# Nanobody swaps against a Succinimonas YqcC family protein

The target is a YqcC family protein from Succinimonas: MSSFKELETILSEMENELKNLGLWDVPEPATEAFKSESPFYLDTMSFNEWLHYVLIRRLRDVIAASGKLPGKVRIFPYAYEYYNEDRSRYMGLLRSIHRLDSFFERTAAAS

The starting binder is a nanobody, numbered sequentially like the target: EVQLVESGGGVVQPGGSLRLSCVASRITSSIGVMAWYRQTPGNQRDWLATIFGKTFVFYADSVKGRFTVSRDNAKNTVYLQMNSLRPEDTALYYCRDLIRGYWGQGTLVTVSS

Structure prediction before any mutation:
């Protein structure tokens, strides 16, 4: 499986987990929300909005353009703390995020 | 409902230090994601730092190396240690719970001779 195929499989898993939570089919944040200097834009959007409209969208754009993937992606520790009040509800999403981190960790180690 | 109270602001000379505290009350679980902001008159609040849990901290470039965030979960308190203070650090400093969206009332820091 090519790296792009594996990555798309992981992104589809994350999308499905967000759908299962009712968090995928939500309005896109206003344009100003994307100008945040805060990590994961958490002052202007929720983590699920950042995953959908920033992370997944940008990675899919890279795949579609056959572009260069980012060299380092590490999201799981921060998502784990963000969803701390109801981790059991979010465990499927958290596993998919951990899988994404592992993918980029393996890709970085191989280069 | 979460209530955030900042304290520790005051007047200090350039080059001095202050430690701000943000105490969270009325929570049923630990605070997962907290941030510090500051605001000067006529401007929007500027992001300074975000702490995830106890150990993962991000800093704005303008304060990196001078400001340090730490946390005491037993006290539900987040600290902002400010060193090498400059006149441009004069501002009203706020903490914020990024999960629940609550702001504190702010504590004033004035850096002047």
């Amino acid at each position: 499986m090519s790296s792009f195929k594996e990555l798309e499989t992981i992104l589809s898993e994350m999308e499905n987990e967000l759908k299962n939570l009712g968090l995928w089919d939500v309005p896109e944040p206003a344009t100003e929300a994307f100008k945040s200097e805060s990590p994961f834009y958490l002052d202007t959007m929720s983590f699920n909005e950042w995953l959908h409209y920033v992370l997944i969208r940008r990675l899919r754009d890279v795949i579609a353009a056959s572009g260069k993937l980012p060299g380092k992606v590490r999201i799981f520790p921060y998502a784990y703390e963000y969803y701390n009040e109801d981790r059991s509800r979010y465990m499927g999403l958290l596993r998919s995020i951990h899988r994404l981190d592992s993918f980029f960790e393996r890709t970085a180690a191989a280069s | 409902e979460v209530q955030l109270v900042e304290s520790g602001g005051g007047v200090v000379q350039p080059g001095g230090s202050l430690r701000l505290s943000c105490v969270a009350s009325r929570i049923t679980s630990s605070i997962g994601v907290m941030a510090w902001y500051r605001q000067t008159p006529g401007n929007q609040r500027d992001w300074l730092a975000t702490i995830f849990g106890k150990t993962f901290v991000f800093y704005a470039d303008s304060v990196k190396g001078r400001f340090t965030v730490s946390r005491d979960n037993a006290k539900n308190t987040v600290y902002l240690q400010m060193n090498s203070l400059r006149p441009e650090d004069t501002a009203l400093y706020y903490c914020r719970d990024l999960i629940r969206g609550y702001w504190g009332q702010g504590t004033l820091v004035t850096v002047s001779s």

All structures and outcomes here are computed predictions, and none has been confirmed by experiment.

## 1. p.Val33Asp

Binder Val33, in CDR1, rests against target Tyr82. What does an aspartate here do to binding?

Predicted binding becomes much weaker, and the starting design remains the running best. The mutant finds no reliable pose, probably because burying a charge beside an aromatic ring is costly.

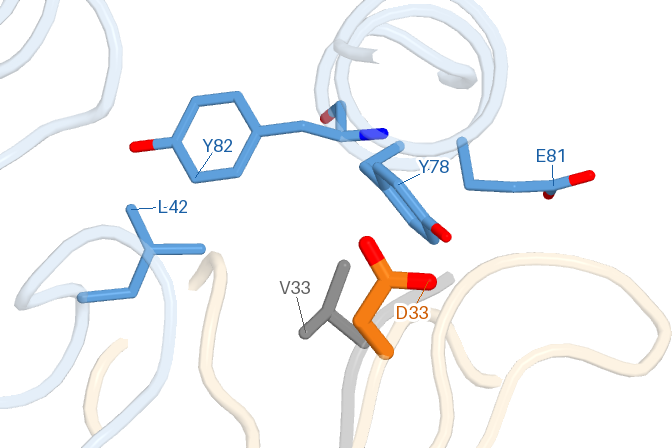
p.Val33Asp (old side chain gray, new orange) is overlaid on the earlier pose, with target Leu42, Tyr78, Glu81 and Tyr82 in blue. Throughout, dashed lines are the polar contacts of just the one model drawn; the text follows the consensus of the predictions, so the two can differ.

## 2. p.Arg100Val

Binder Arg100, in CDR3, forms a salt bridge with target Glu85. Would valine make a stronger or weaker candidate?

Far weaker, the prediction suggests. No convincing complex emerges, so the charge pair, which valine cannot supply, may be an anchor.

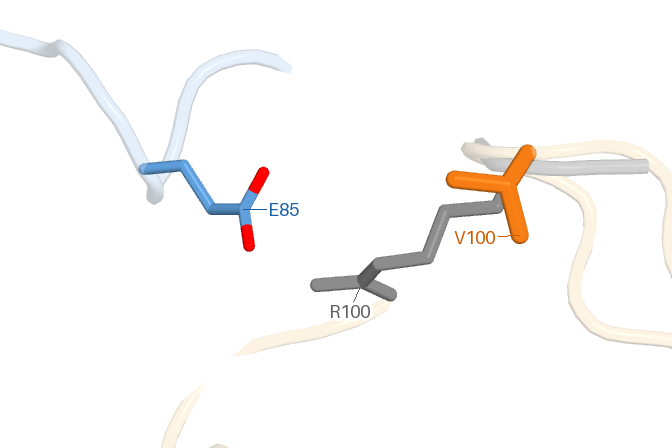
p.Arg100Val is overlaid on the earlier pose beside target Glu85.

## 3. p.Ser29Leu

Binder Ser29, in CDR1, hydrogen-bonds to target Glu85. How should a leucine mutant rank against the running best?

Far below it in predicted binding, with no dependable pose. A greasy side chain may be a poor neighbor for the target's carboxylate.

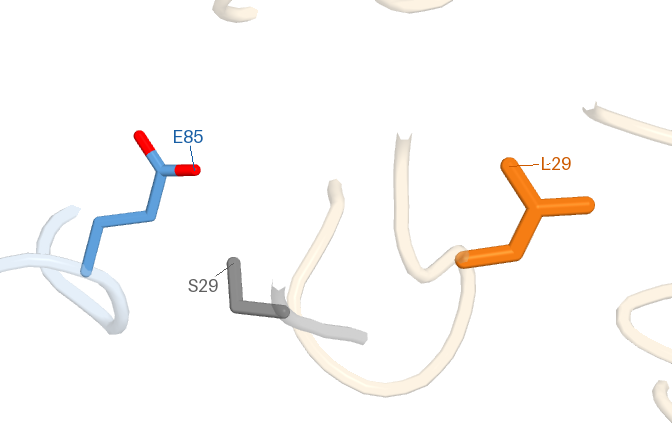
p.Ser29Leu is overlaid on the earlier pose near target Glu85.

## 4. p.Gly101Lys

Binder Gly101, in CDR3, has no lasting target contact. What consequence does lysine have?

Predicted binding strengthens, and this mutant becomes the running best. Lys101 hydrogen-bonds to the backbone of target Leu42 and Met45, while binder Ser29 gains packing against target Glu85. The long, amine-tipped side chain likely reaches loop carbonyls that glycine cannot.

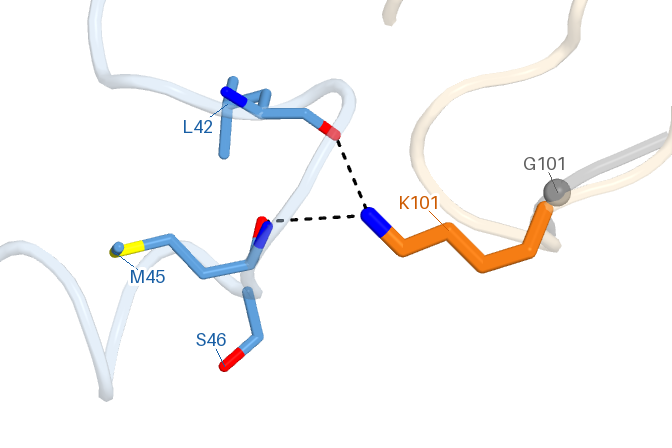
p.Gly101Lys appears with target Leu42, Met45 and Ser46.

## 5. p.Gly32Tyr

Binder Gly32, in CDR1, only grazes target Glu81 and Asn84. Is the tyrosine mutant a stronger or weaker candidate?

Neither: it is predicted to be about equivalent and is not kept. Tyr32 hydrogen-bonds to target Asn84 and lies against Asn84 and Glu85. Why these contacts bring no gain is unclear.

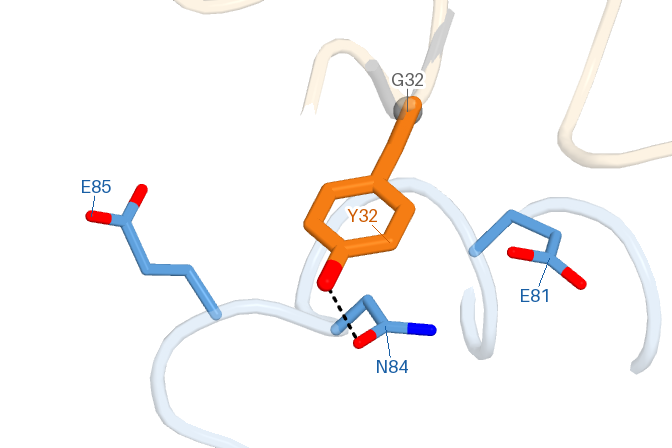
p.Gly32Tyr appears with target Glu81, Asn84 and Glu85.

## 6. p.Thr55Gly

Binder Thr55, in CDR2, makes no persistent contact with the target. Where should a glycine mutant rank?

Below the running best, as modelled. Gly55 makes no lasting contact either, but binder Lys54 now meets target Glu81, and binder Phe52 loses target Pro39. Glycine may loosen the loop that positions Phe52.

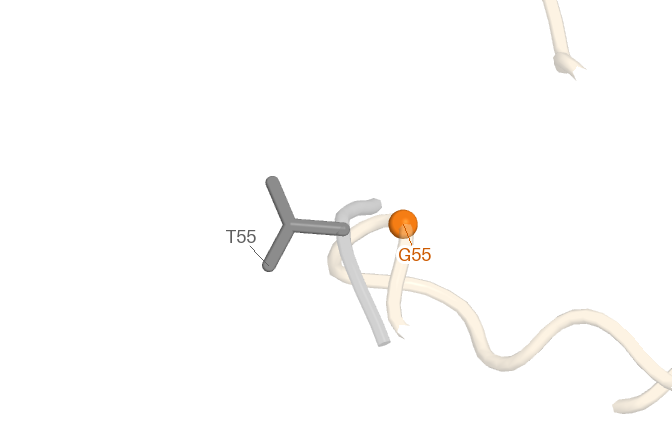
p.Thr55Gly is shown with no target residue close enough to draw.

## 7. p.Val33Ile

Binder Val33 leans on target Tyr82. How does isoleucine affect binding?

Binding is predicted to weaken. Ile33 keeps that contact and binder Tyr37 gains a hydrogen bond to target Asp43, but binder Phe52 loses target Glu81. Together with the aspartate result, this suggests a snug site that favors a small nonpolar residue.

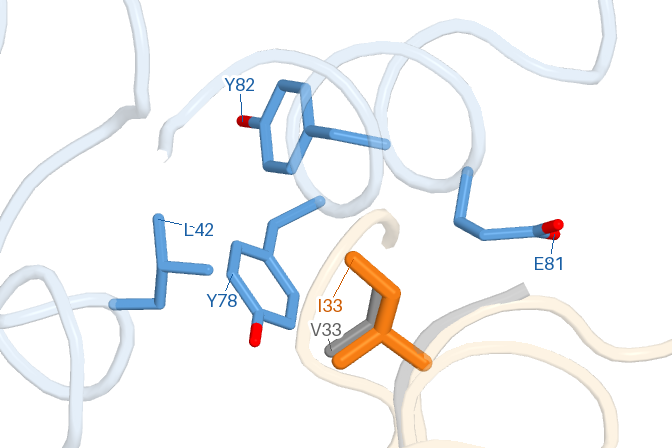
p.Val33Ile appears with target Leu42, Tyr78, Glu81 and Tyr82.

## 8. p.Phe52Trp

Binder Phe52, in CDR2, nestles among target Pro39, Phe40, Leu42, Tyr78 and Glu81. Would tryptophan make a stronger or weaker candidate?

A much weaker one, by prediction. Trp52 loses Pro39, though it adds target Phe47 and Tyr82 and a hydrogen bond to the Tyr78 backbone. The larger ring may reach these only by disturbing the surrounding fit.

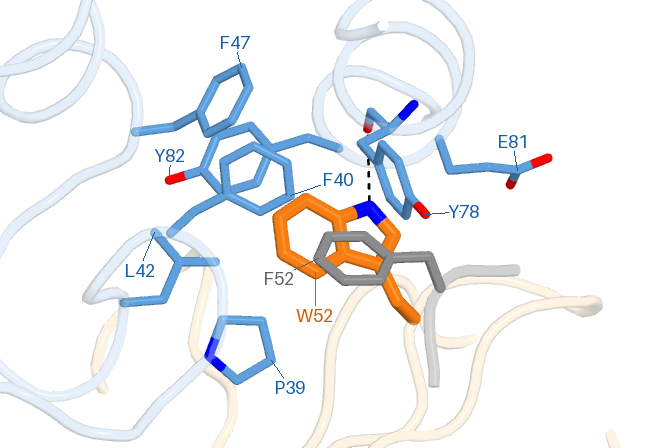
p.Phe52Trp sits among target Pro39, Phe40, Leu42, Phe47, Tyr78, Glu81 and Tyr82.

## 9. p.Thr50Ser

Binder Thr50, in CDR2, presses against target Pro39. How should the serine mutant rank?

Its predicted binding falls below the running best. Ser50 merely brushes target Ser38 and Pro39, suggesting that threonine's methyl group provides useful packing on the proline.

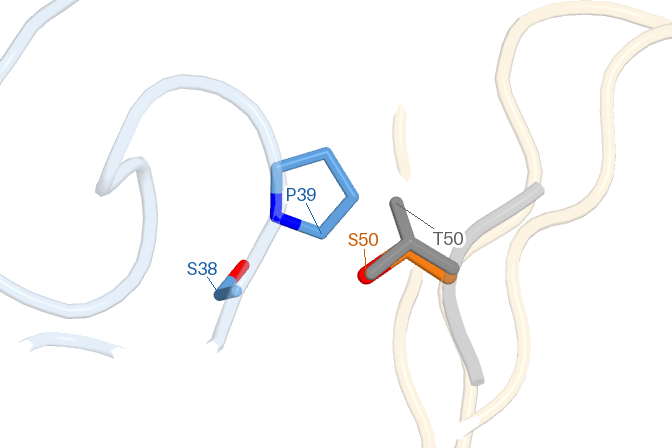
p.Thr50Ser appears with target Ser38 and Pro39.

## 10. p.Ile99Tyr

Binder Ile99, in CDR3, lies against target Tyr82. What does tyrosine do to binding?

Predicted binding becomes stronger, and the swap joins Lys101 in the running best. Tyr99 contacts both target Tyr82 and Tyr83; its broad ring probably covers this aromatic patch better. Elsewhere, binder Ser30 gains a backbone hydrogen bond to target Asn84, binder Val33 meets target Glu81, and binder Ser29 stops packing on target Glu85.

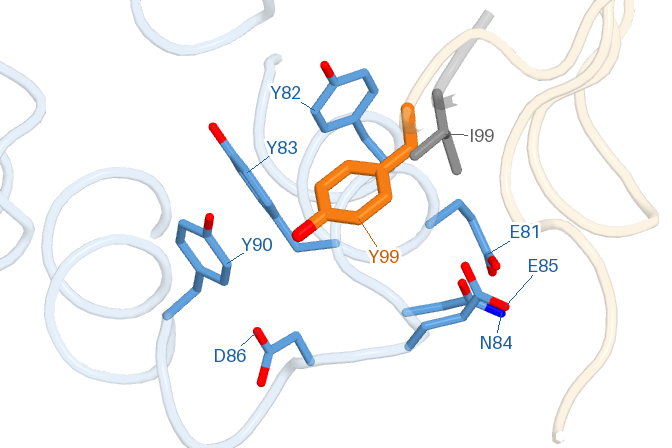
p.Ile99Tyr appears with target residues including Tyr82, Tyr83 and Tyr90.

## 11. p.Leu98Glu

Binder Leu98, in CDR3, touches target Leu42. Is the glutamate mutant a stronger or weaker candidate?

Stronger, the prediction says, so it becomes the running best. Glu98 still touches Leu42 and adds a backbone hydrogen bond to target Tyr82. Binder Arg96 now hydrogen-bonds to the target Leu42 backbone, and binder Tyr99 to target Tyr90. CDR3 may be settling more favorably, although binder Val33 loses target Glu81 and binder Asp61 nears the like-charged target Glu37.

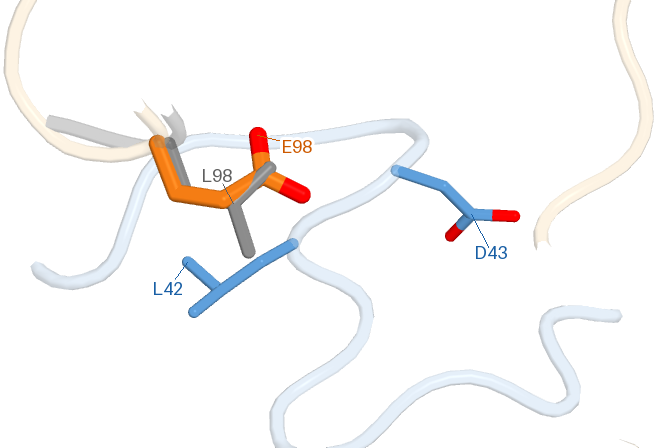
p.Leu98Glu appears with target Leu42 and Asp43.

## 12. p.Ser30Asn

Binder Ser30, in CDR1, makes a backbone hydrogen bond to target Asn84. Where should asparagine rank?

About level with the running best in predicted binding, and it is not adopted. The bond persists, presumably because it needs no particular side chain. Binder Asp61 also moves away from target Glu37, without evident benefit.

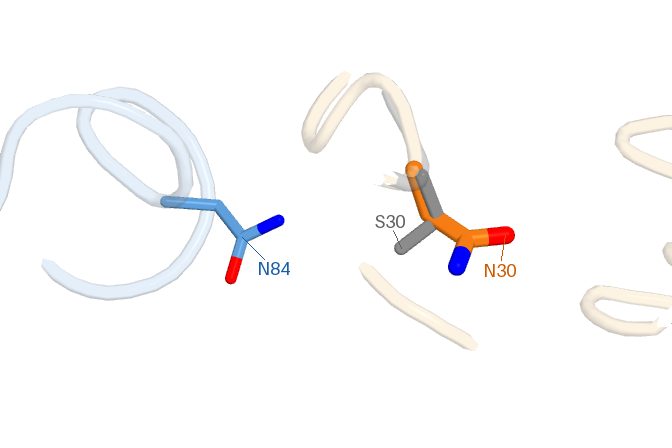
p.Ser30Asn appears beside target Asn84.

## 13. p.Lys101Ser

Binder Lys101 hydrogen-bonds to the backbone of target Leu42 and Met45. What follows from a swap to serine?

Predicted binding drops sharply, leaving no trustworthy pose. Serine is probably too short to reach that loop. Glycine supported a pose in the starting design, so the altered CDR3 may have come to depend on lysine.

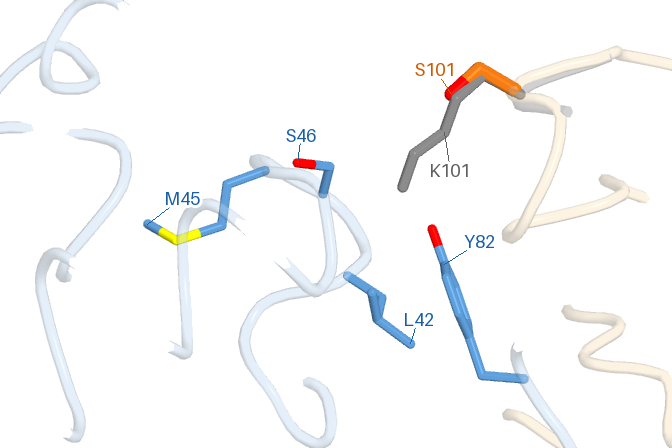
p.Lys101Ser is overlaid on the earlier pose near target Leu42, Met45, Ser46 and Tyr82.

## 14. p.Phe52Tyr

Binder Phe52 occupies the pocket lined by target Pro39, Phe40, Leu42, Tyr78 and Glu81. Would tyrosine make a stronger or weaker candidate?

Far weaker, as computed, with no settled pose. The pocket may offer neither room nor a partner for the added hydroxyl.

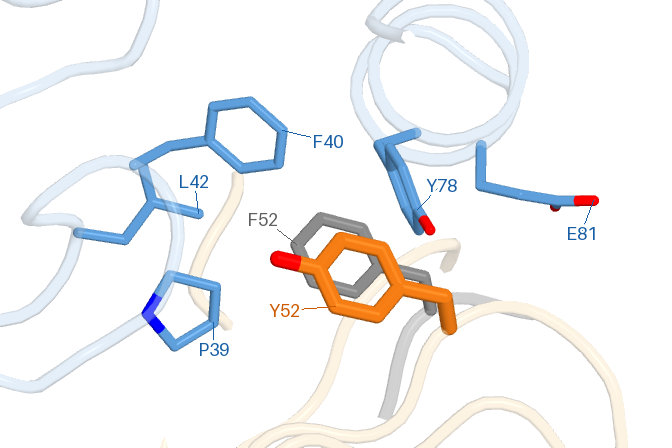
p.Phe52Tyr is overlaid on the earlier pose among target Pro39, Phe40, Leu42, Tyr78 and Glu81.

## 15. p.Phe52Val

Binder Phe52 spans from target Pro39, Phe40 and Leu42 to Tyr78 and Glu81. How should valine rank?

Far below the running best in the prediction. Val52 retains only Tyr78 and Glu81, abandoning the target loop. With larger and smaller residues both faring badly, the pocket seems closely matched to phenylalanine.

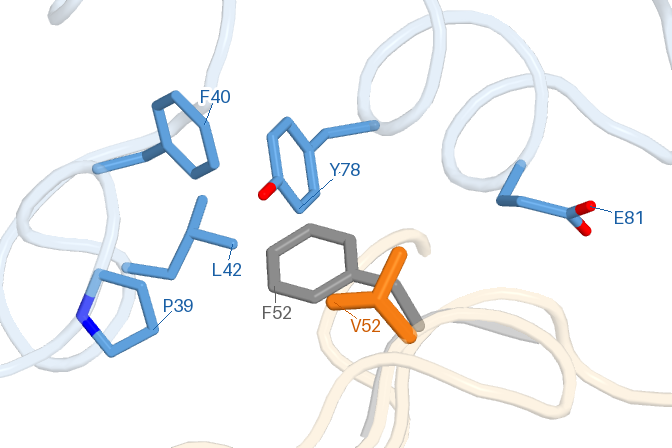
p.Phe52Val appears with target Pro39, Phe40, Leu42, Tyr78 and Glu81.

## 16. p.Phe58Asn

Binder Phe58, in CDR2, packs against target Pro39 and Tyr78. What consequence does asparagine have?

Binding is expected to be much weaker, and the complex cannot be modelled with confidence. A small polar amide likely cannot replace a flat nonpolar face against those two rings.

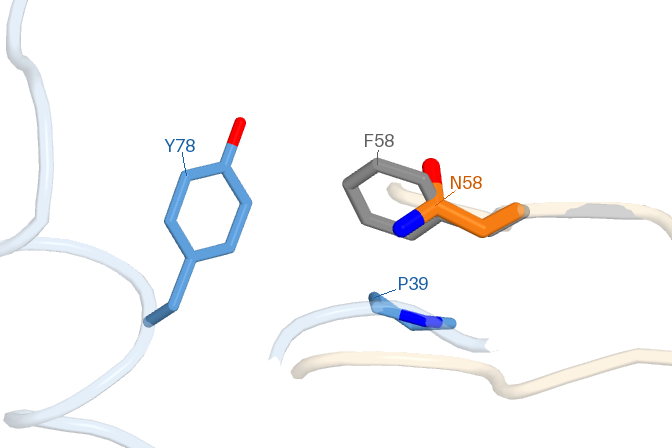
p.Phe58Asn is overlaid on the earlier pose beside target Pro39 and Tyr78.

## 17. p.Tyr99Phe

Binder Tyr99 covers target Tyr82 and Tyr83 and hydrogen-bonds to Tyr90. Is the phenylalanine mutant a stronger or weaker candidate?

Neither, by prediction, so tyrosine stays. Phe99 rests against all three target tyrosines, and binder Val33 regains target Glu81. The ring appears to matter more than the hydroxyl.

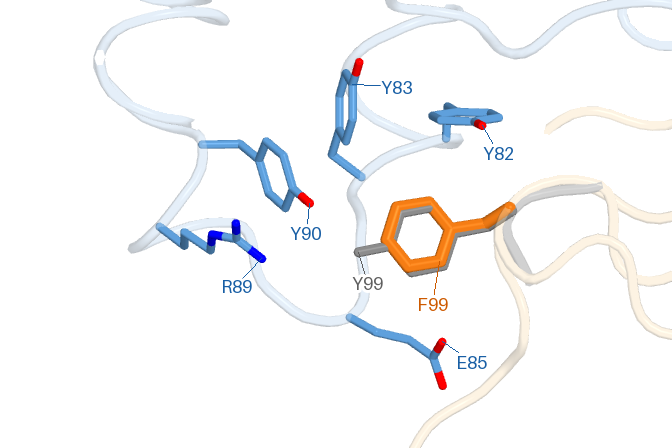
p.Tyr99Phe appears with target residues including Tyr82, Tyr83 and Tyr90.

## 18. p.Lys101Asn

Binder Lys101 reaches the backbone of target Leu42 and Met45. Where should asparagine rank?

Far below the running best in predicted binding, without a credible pose. Like serine, asparagine can donate hydrogen bonds, so lysine's length, its charge or both probably matter in this design.

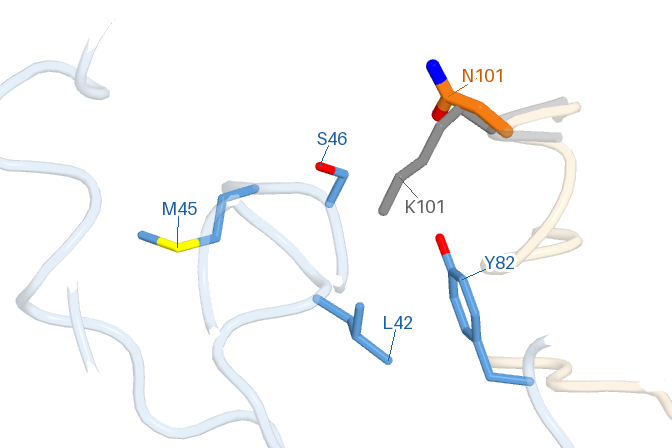
p.Lys101Asn is overlaid on the earlier pose near target Leu42, Met45, Ser46 and Tyr82.

## 19. p.Ser29Glu

Binder Ser29 hydrogen-bonds to target Glu85. What does glutamate do to binding?

Predicted binding is essentially unchanged, and serine stays. Glu29 lies against Glu85 despite their like charges, so the hydrogen bond seems dispensable here. Leucine's poor showing may instead reflect a preference for polar residues, though it was tried in an earlier design.

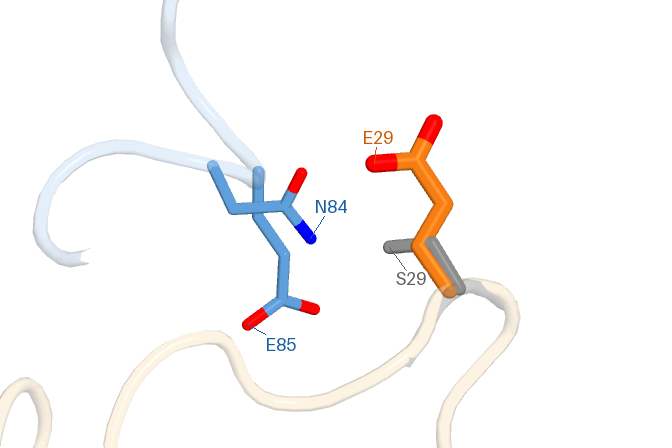
p.Ser29Glu appears with target Asn84 and Glu85.

## What this target wants from a binder

The best design overall is p.Leu98Glu + p.Ile99Tyr + p.Gly101Lys, with a confidently modelled interface and far better predicted binding than the start.

Its sequence is: EVQLVESGGGVVQPGGSLRLSCVASRITSSIGVMAWYRQTPGNQRDWLATIFGKTFVFYADSVKGRFTVSRDNAKNTVYLQMNSLRPEDTALYYCRDEYRKYWGQGTLVTVSS

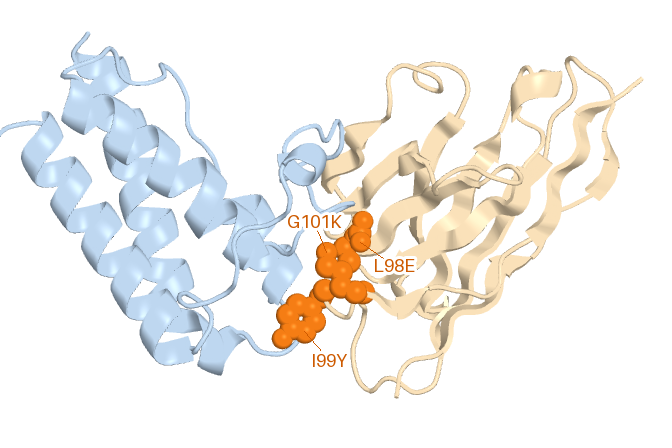
The final complex shows the target in pale blue, the binder in pale orange and the changed side chains as orange spheres.

The predictions favor nonpolar packing around target Pro39, Tyr78 and Tyr82: phenylalanine at binder positions 52 and 58, threonine at 50 and valine at 33. In the binder's CDR3, they favor glutamate over leucine at 98, an aromatic ring at 99 against the target's tyrosines, arginine at 100 for target Glu85, and lysine at 101 for the backbone of target Leu42 and Met45.

Binder positions 29, 30 and 32 accept some polar swaps without predicted gain. The predictions argue against leucine at 29, charge or extra bulk at 33, glycine at 55, smaller side chains at 50 or 58, resizing the residue at 52, and replacing the long positive side chains at 100 and 101 with short neutral ones.